# Nanobody replacements against an FAD-binding FR-type domain

The target is an FAD-binding FR-type domain-containing protein from candidate-phylum bacteria, possibly a single domain of it.

Target sequence: MQKATLISKTFLNDQVIELKLKTEKLATQPGQRLFIHYLESETPLKRAYSIANEEQEGDFSIFTFLIKLIPGGLGSERLRIANEQTKFGLEGPNGHFLLKDTTNPKVFLSTGSGLAPCYRMAKEDKSGSQKRFFFSVSYAKDLFYGEEIKNLNIPETHISISREEVEGFEYGRINIDHIDFPAETEFYICGVPLMVKEFLTNLRARGYKNIFVEAY

Starting nanobody: QVQLQESGGGLVQPGGSLRLSCAASGFTVTLLSMYWVRQAPGEGREWVSVIYVDSGDTYYADSVKGRFTIARDNVKNTLYLLMDSLKSDDTAVYYCAAIGRSYSTGRITEHWGQGTQVTVSS

A model of the two together, with the target as the first chain:
């Protein structure tokens, strides 16, 4: 565990914050998580979050997290009131949800704060693989990182609003049933457990083998 | 913007009680939640309690659960913290905070009061 300083906290919507923590240089890979330690808790408290982005500043790493806040959650309520004086630690990296080093086609599927690992994977993938990017939220007010996703420059990018018809976005749940992907396609799926389970089950039934998931 | 003014702090003996108040005014936001947060000398901020405005749901840090009660008077736009069974470890500056949604921009904003001192000492 190493000390970390909060340098930015931005409410992206009612439920999701963007949190930036600065720490001594720490090597991580796309898809990995870090434990955030809440050092001022009377009871030991840590929570794991997927890294959405990593930047370097001199001898420091700056990690970006996209965190869904749970009302009454001990970690969540501390994050809501956190500032640059709040004492954090970072531990890791951890996790097995990793971007594979292949040139195979890659499909990223995410909902809500599950965007974090998929965004980083798509941003850092230098393999030249053909990529498709799918992101969904329930309502227009829930949408975040629209410009950040657009700036990934992935021609096959699909942002959908599942419970609201909004001009400029796809309506409904993410639907890939009608797309015939190459057999070697790698699927990276992150979001709410039901969404993850549905895609995993359906893609397996279609005979795909390279399906990687992380549920929140 | 939202202005928050705490009052009711003071010196009290262990086992005693206090009621903190936080008057809220200047509403350019829809309030979403209101908080009590404390800071002891040489320490960081500690979340104490929250009330969610729409649902009325309340939550407490483990260190104060069962001893403190958060409440909101919607008519007076006043937040309260009723503190019972006070301990020396409760000595801190207590801050009122609010999370709101701006009417003009739709953005989520944070608002903080100036703090009121609570000292629990023999």
């Amino acid at each position: 565990m190493q000390k970390a300083t909060l340098i930015s906290k931005t409410f992206l919507n009612d439920q999701v914050i963007e949190l930036k923590l600065k720490t001594e240089k720490l090597a991580t890979q796309p898809g990995q998580r870090l434990f955030i330690h809440y050092l001022e808790s009377e009871t030991p408290l840590k929570r794991a979050y997927s890294i959405a982005n990593e930047e370097q500043e001199g001898d420091f790493s700056i990690f970006t997290f996209l965190i869904k806040l749970i009302p009454g959650g001990l970690g969540s309520e501390r994050l809501r009131i956190a500032n640059e004086q709040t004492k954090f630690g970072l531990e890791g990296p951890n996790g097995h949800f990793l971007l594979k080093d292949t040139t195979n086609p890659k499909v990223f599927l995410s909902t809500g704060s599950g965007l974090a690992p998929c965004y980083r994977m798509a941003k850092e993938d230098k393999s030249g693989s053909q990529k498709r990017f799918f992101f969904s939220v329930s309502y227009a007010k829930d949408l975040f990182y629209g410009e950040e996703i657009k700036n990934l420059n992935i021609p096959e990018t699909h942002i959908s609003i599942s419970r609201e018809e909004v001009e400029g976005f796809e309506y409904g749940r993410i639907n890939i049933d009608h797309i015939d992907f190459p057999a070697e396609t790698e699927f990276y799926i992150c979001g709410v457990p039901l969404m993850v389970k549905e895609f995993l089950t359906n893609l397996r039934a279609r005979g795909y083998k390279n399906i990687f998931v992380e549920a929140y | 913007q939202v202005q928050l003014q705490e009052s009711g702090g003071g010196l009290v003996q262990p086992g005693g009680s206090l009621r903190l108040s936080c008057a809220a005014s200047g509403f350019t936001v829809t309030l979403l939640s209101m908080y009590w947060v404390r800071q002891a000398p040489g320490e960081g901020r500690e979340w104490v309690s929250v009330i969610y405005v729409d649902s009325g749901d309340t939550y407490y840090a483990d260190s104060v659960k069962g001893r403190f009660t958060i409440a909101r008077d919607n008519v007076k736009n006043t937040l309260y913290l009723l503190m019972d069974s006070l301990k020396s470890d409760d000595t801190a500056v207590y801050y009122c905070a609010a999370i709101g949604r701006s009417y003009s921009t739709g953005r989520i904003t944070e608002h903080w009061g100036q703090g009121t001192q609570v000292t629990v000492s023999s």

Numbering is sequential along each chain and follows no antibody scheme. The site centres on a target helix bearing L74, E77, R80 and I81. Binder Y35 and Y52 hydrogen-bond to target E77 and R80, while framework residues V37, W47 and W112 cover target I81. On one flank, binder Y59 rests on the target loop at P71 and G72. On the other, CDR3 residues R101, I108 and E110 meet target D14, F11 and K9, respectively.

All structures and binding outcomes here are in silico predictions from a model, not measurements. Each trial is compared with the template, the best design so far.

## Trial 1: L to H at position 32, V to H at position 50

Histidines at these CDR1 and CDR2 positions are predicted to be strongly deleterious. In the template, binder L32 only grazes target D14, and binder V50 grazes target E77. The variant has no reliable pose, so neither replacement can be singled out.

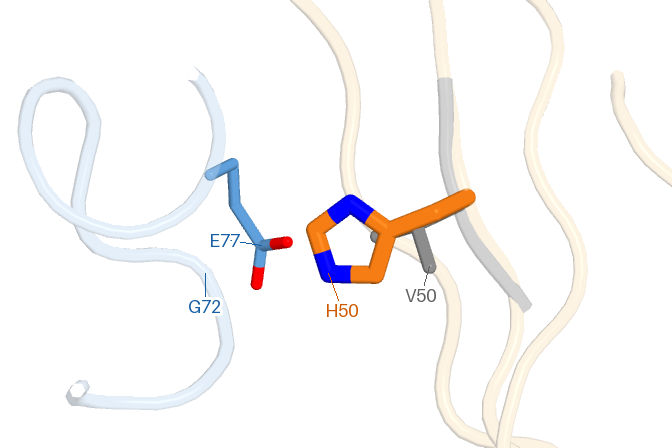
V to H at position 50, overlaid on the template pose, with the old side chain gray, the new one orange, and target G72 and E77 blue. Only one of the repeated predictions is pictured each time, with dashes for its possible hydrogen bonds; the discussion ignores those that don't recur across predictions.

## Trial 2: Y to W at position 52

With tryptophan at this CDR2 position, the nanobody is predicted to bind far worse. Binder Y52 lies against target P71 and hydrogen-bonds to target E77 and R80. The variant cannot be placed with confidence, but tryptophan is bulkier and lacks the hydroxyl, which can both donate and accept hydrogen bonds. Either difference could matter.

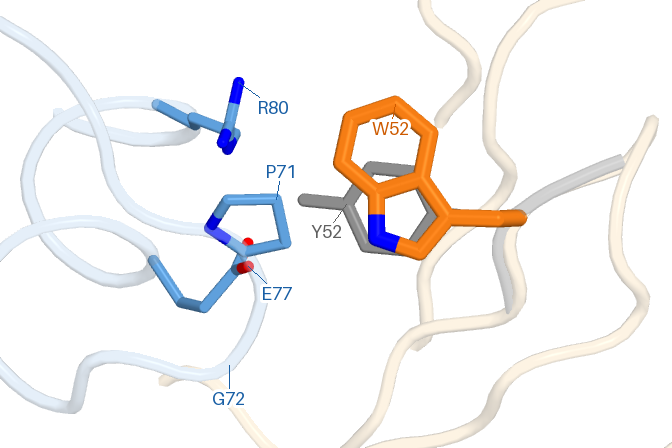
Y to W at position 52, overlaid on the template pose, with target P71, G72, E77 and R80.

## Trial 3: Y to V at position 35, Y to A at position 59

This pair underperforms heavily in silico and yields no dependable pose. Valine cannot make binder Y35's hydrogen bonds to target E77 and R80, and alanine offers little to replace binder Y59's ring against target P71 and G72. Either loss, or both, may be responsible.

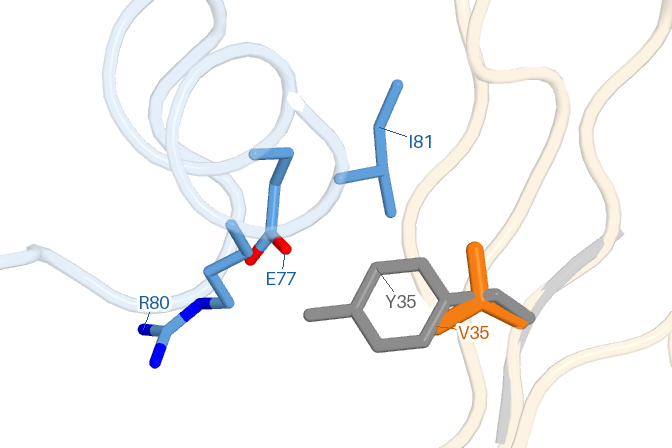
Y to V at position 35, overlaid on the template pose, with target E77, R80 and I81.

## Trial 4: V to K at position 50

Lysine here is predicted to be strongly deleterious. Binder V50 sits just within reach of target E77, so a salt bridge seems plausible, yet no convincing complex emerges. A long, charged side chain may fit poorly where the binder's tyrosines already engage that glutamate.

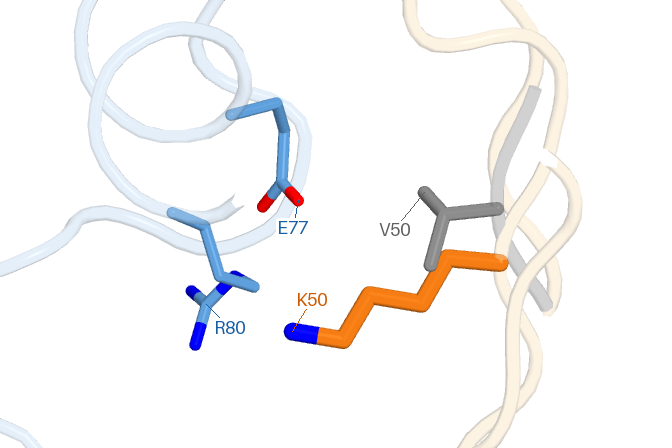
V to K at position 50, with target E77 and R80.

## Trial 5: I to Q at position 108

Glutamine in CDR3 outperforms the template in silico and is carried forward. It keeps isoleucine's packing against target F11, and its amide adds a hydrogen bond to target D14. Framework contacts also appear: binder R38 forms a salt bridge with target E42, binder E46 touches that same glutamate, and binder W47 reaches target R78. The gain may reflect both the local bond and this wider interface.

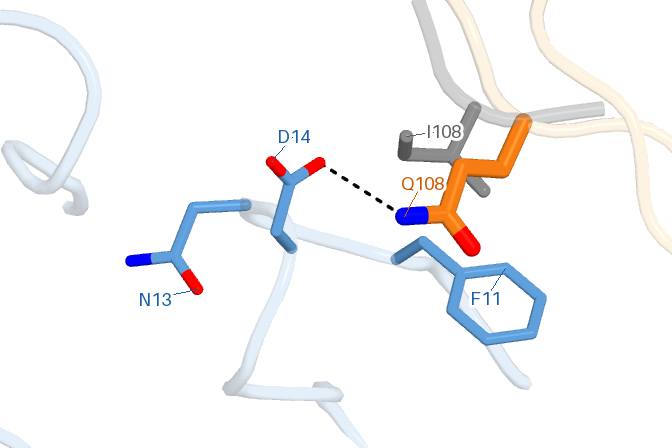
I to Q at position 108, with target F11, N13 and D14.

## Trial 6: Y to W at position 35

The variant with tryptophan in CDR1 is predicted to bind far worse. Binder Y35 sits against target E77, R80 and I81 and hydrogen-bonds to the charged pair. No trustworthy pose remains after the replacement. As at position 52, an aromatic ring alone seems insufficient, and tyrosine's size or hydroxyl probably counts.

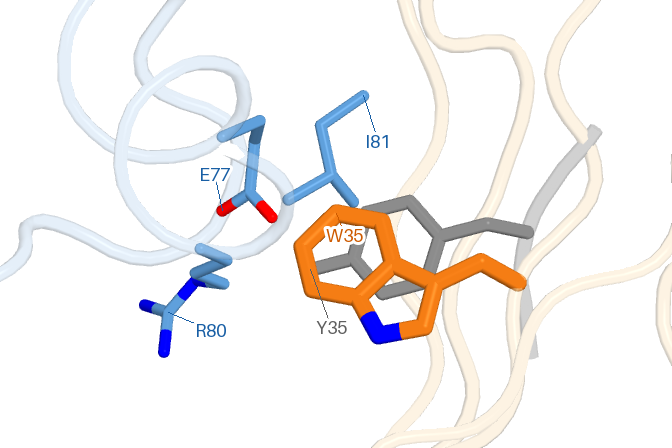
Y to W at position 35, with target E77, R80 and I81.

## Trial 7: S to D at position 102

Aspartate at this CDR3 position underperforms in silico by a wide margin. Neither side chain contacts the target consistently. Binder Q108 gains a hydrogen bond to the backbone of target N13, while binder W47 loses target R78. These small changes do not explain so large a drop.

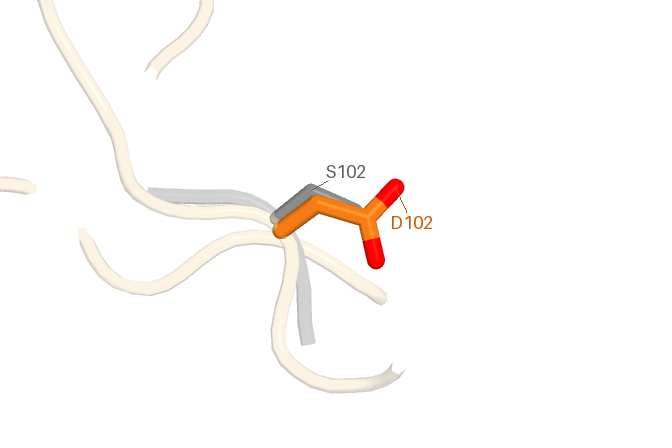
S to D at position 102, with no target residue close enough to draw.

## Trial 8: V to R at position 50, E to F at position 110

Together these replacements are predicted to be strongly deleterious. In the template, binder V50 lies against target E77 and binder E110 pairs with target K9. Phenylalanine cannot keep that salt bridge, and arginine may crowd position 50, as suspected for lysine. The pose is uncertain and the two effects cannot be separated.

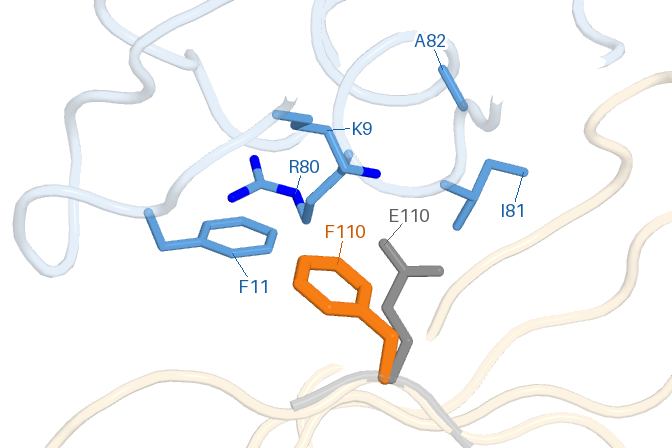
E to F at position 110, overlaid on the template pose, with target K9, F11, R80, I81 and A82.

## Trial 9: Y to P at position 103, E to V at position 110

This CDR3 variant is predicted to bind better and becomes the template. Binder position 103 has no lasting target contact before or after. Binder V110 gives up the salt bridge and only brushes target K9, F11 and R80, while binder Y35 loses its hydrogen bond to target R80.

The contacts do not account for the gain, though they show that the salt bridge is dispensable here. Proline may stiffen the loop, or valine may suit the nonpolar surface of target F11.

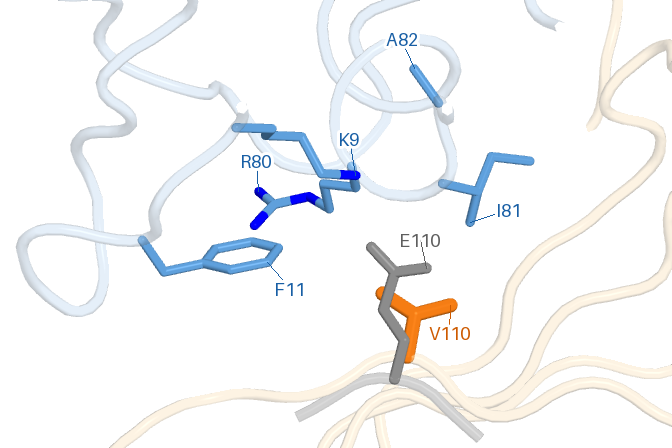
E to V at position 110, with target K9, F11, R80, I81 and A82.

## Trial 10: R to K at position 101, Q to Y at position 108

The combination is predicted to be neutral, so the template stands. Binder K101 preserves arginine's salt bridge to target D14. Binder Q108, whose only steady contact in this template is target F11, gives way to a tyrosine that spans target F11, N13 and D14 and hydrogen-bonds to that aspartate's side chain and backbone. The backbone of binder R45 also bonds to target E40. The extra contacts bring no net benefit, although the replacements could be offsetting each other.

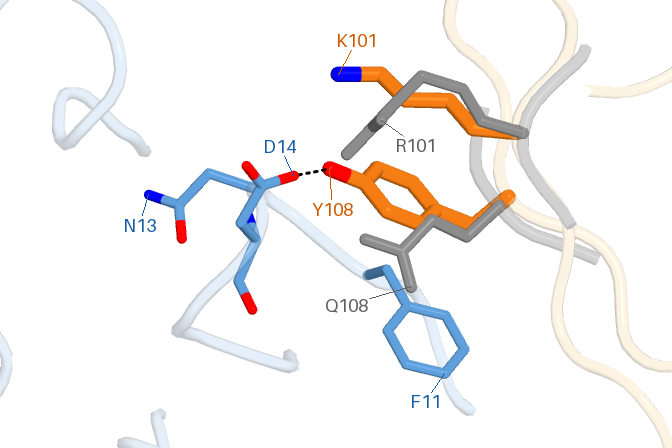
Q to Y at position 108 and R to K at position 101, with target F11, N13 and D14.

## Trial 11: V to K at position 50

On the current template, lysine again underperforms severely in silico. Valine's contact with target E77 is exchanged for a complex that cannot be modelled reliably. The repeat suggests a local problem that the CDR3 changes do not relieve.

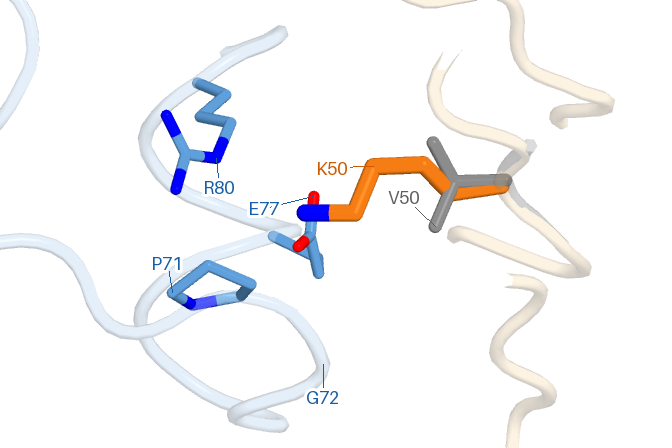
V to K at position 50, overlaid on the template pose, with target P71, G72, E77 and R80.

## Trial 12: L to Y at position 32

Tyrosine at this CDR1 position is predicted to be deleterious. Neither residue holds a target contact, but the pose shifts. Binder Y35 loses its packing against target E77 and R80, binder V50 leaves target E77, and binder E43 approaches the like-charged target E42. A new backbone hydrogen bond joins binder G44 to target E40, and binder W47 meets target G72, but these apparently fail to compensate for the looser fit on the helix.

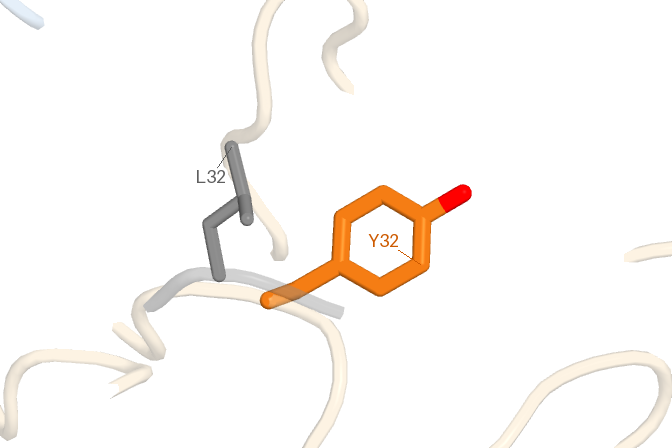
L to Y at position 32, with the old binder overlaid on the new pose and no target residue close enough to draw.

## Trial 13: Y to N at position 52

With asparagine here, the design is predicted to bind far worse. Binder N52 keeps none of tyrosine's contacts with target P71, E77 and R80. It can form hydrogen bonds but is probably too short. Together with the tryptophan result, this suggests a need for tyrosine's particular reach and polar tip.

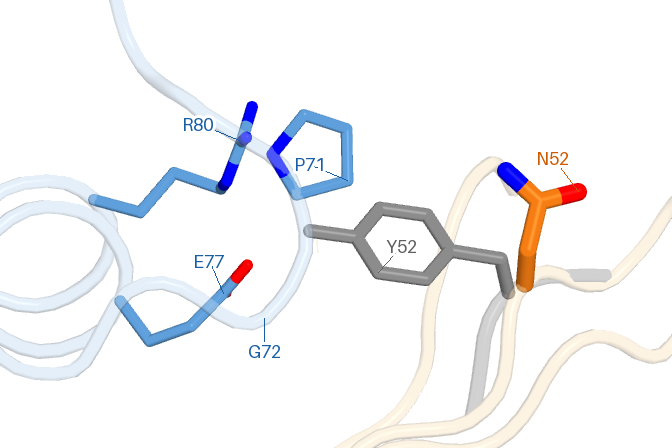
Y to N at position 52, with target P71, G72, E77 and R80.

## Trial 14: S to I at position 33, Q to M at position 108

The pair is predicted to be beneficial, and both replacements enter the template. In CDR1, binder I33 lies against target R80, where serine had no stable contact, and binder Y35 regains its hydrogen bond to that arginine. Binder M108 keeps the contact with target F11. Isoleucine plausibly suits arginine's aliphatic stem, and flexible, nonpolar methionine suits an aromatic ring, but this trial isolates neither.

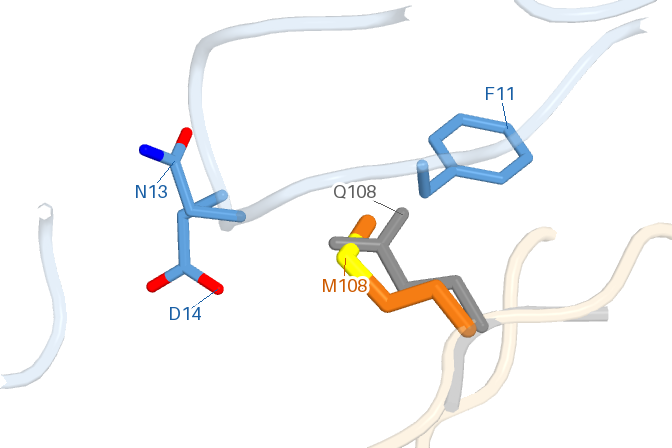
Q to M at position 108, with target F11, N13 and D14.

## Trial 15: I to Q at position 33

Glutamine performs about level with the template in silico, and I33 stays. Both side chains rest on target R80, suggesting that reaching it matters more than being strictly nonpolar. Binder W47 adds a hydrogen bond to the backbone of target L74, and binder I99 meets target F11, without a clear predicted gain.

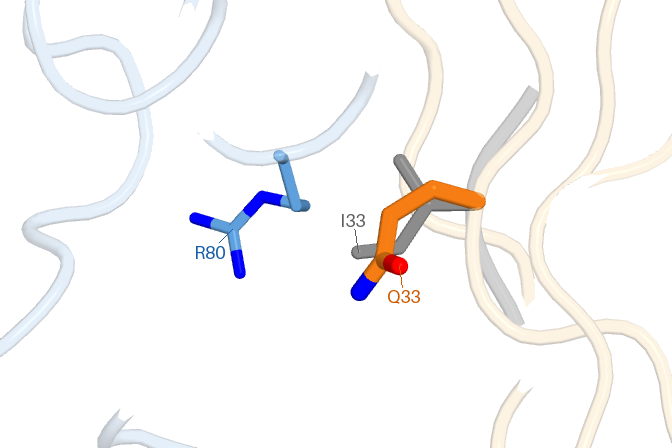
I to Q at position 33, with target R80.

## Trial 16: V to Y at position 50, R to G at position 101

This double replacement is predicted to be strongly deleterious and gives no credible pose. Tyrosine puts a large ring where binder V50 fits against target E77, and glycine removes the side chain that pairs with target D14. Crowding, the lost charge or a more flexible CDR3 could each contribute.

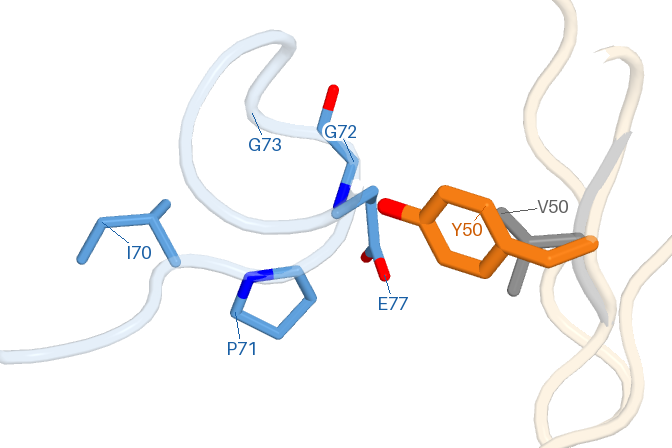
V to Y at position 50, overlaid on the template pose, with target I70, P71, G72, G73 and E77.

## The resulting design

The best design is the template from trial 14. It carries S to I at position 33, Y to P at position 103, I to M at position 108 and E to V at position 110. It is predicted to bind far better than the start, with a confidently modelled interface.

Final nanobody: QVQLQESGGGLVQPGGSLRLSCAASGFTVTLLIMYWVRQAPGEGREWVSVIYVDSGDTYYADSVKGRFTIARDNVKNTLYLLMDSLKSDDTAVYYCAAIGRSPSTGRMTVHWGQGTQVTVSS

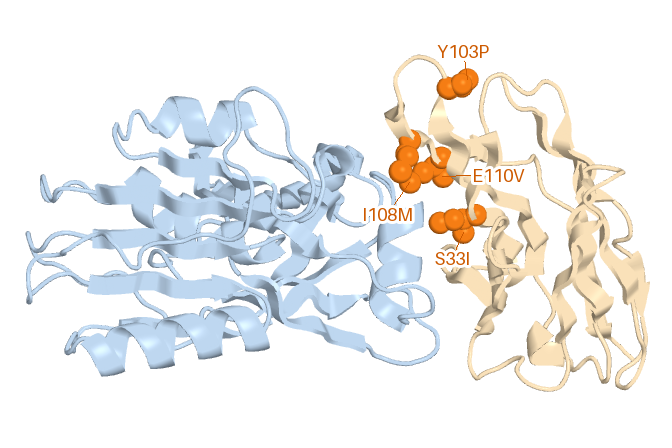
The final complex, with the target pale blue, the binder pale orange and side chains that differ from the start as orange spheres.

## What the predictions favor

The predictions favor tyrosines at binder positions 35 and 52, hydrogen-bonding to target E77 and R80. Beside them, they favor compact valine at 50 and a residue at 33 that reaches target R80, such as isoleucine or glutamine. Binder W47 and W112 cover the helix, binder Y59 covers target P71 and G72, and binder R38 and E46 form salt bridges with target E42 and R78, respectively. None of these surrounding residues is tested alone.

In CDR3, the best design pairs a positive charge at 101 with target D14, sets nonpolar M108 and V110 against target F11, and has proline at 103. Position 108 accepts varied side chains, and a salt bridge to target K9 appears unnecessary.

The predictions disfavor larger or smaller substitutes for the central tyrosines, lysine at 50 and probably other bulky residues there. They also disfavor tyrosine at 32 and aspartate at 102, even though neither holds a contact with the target.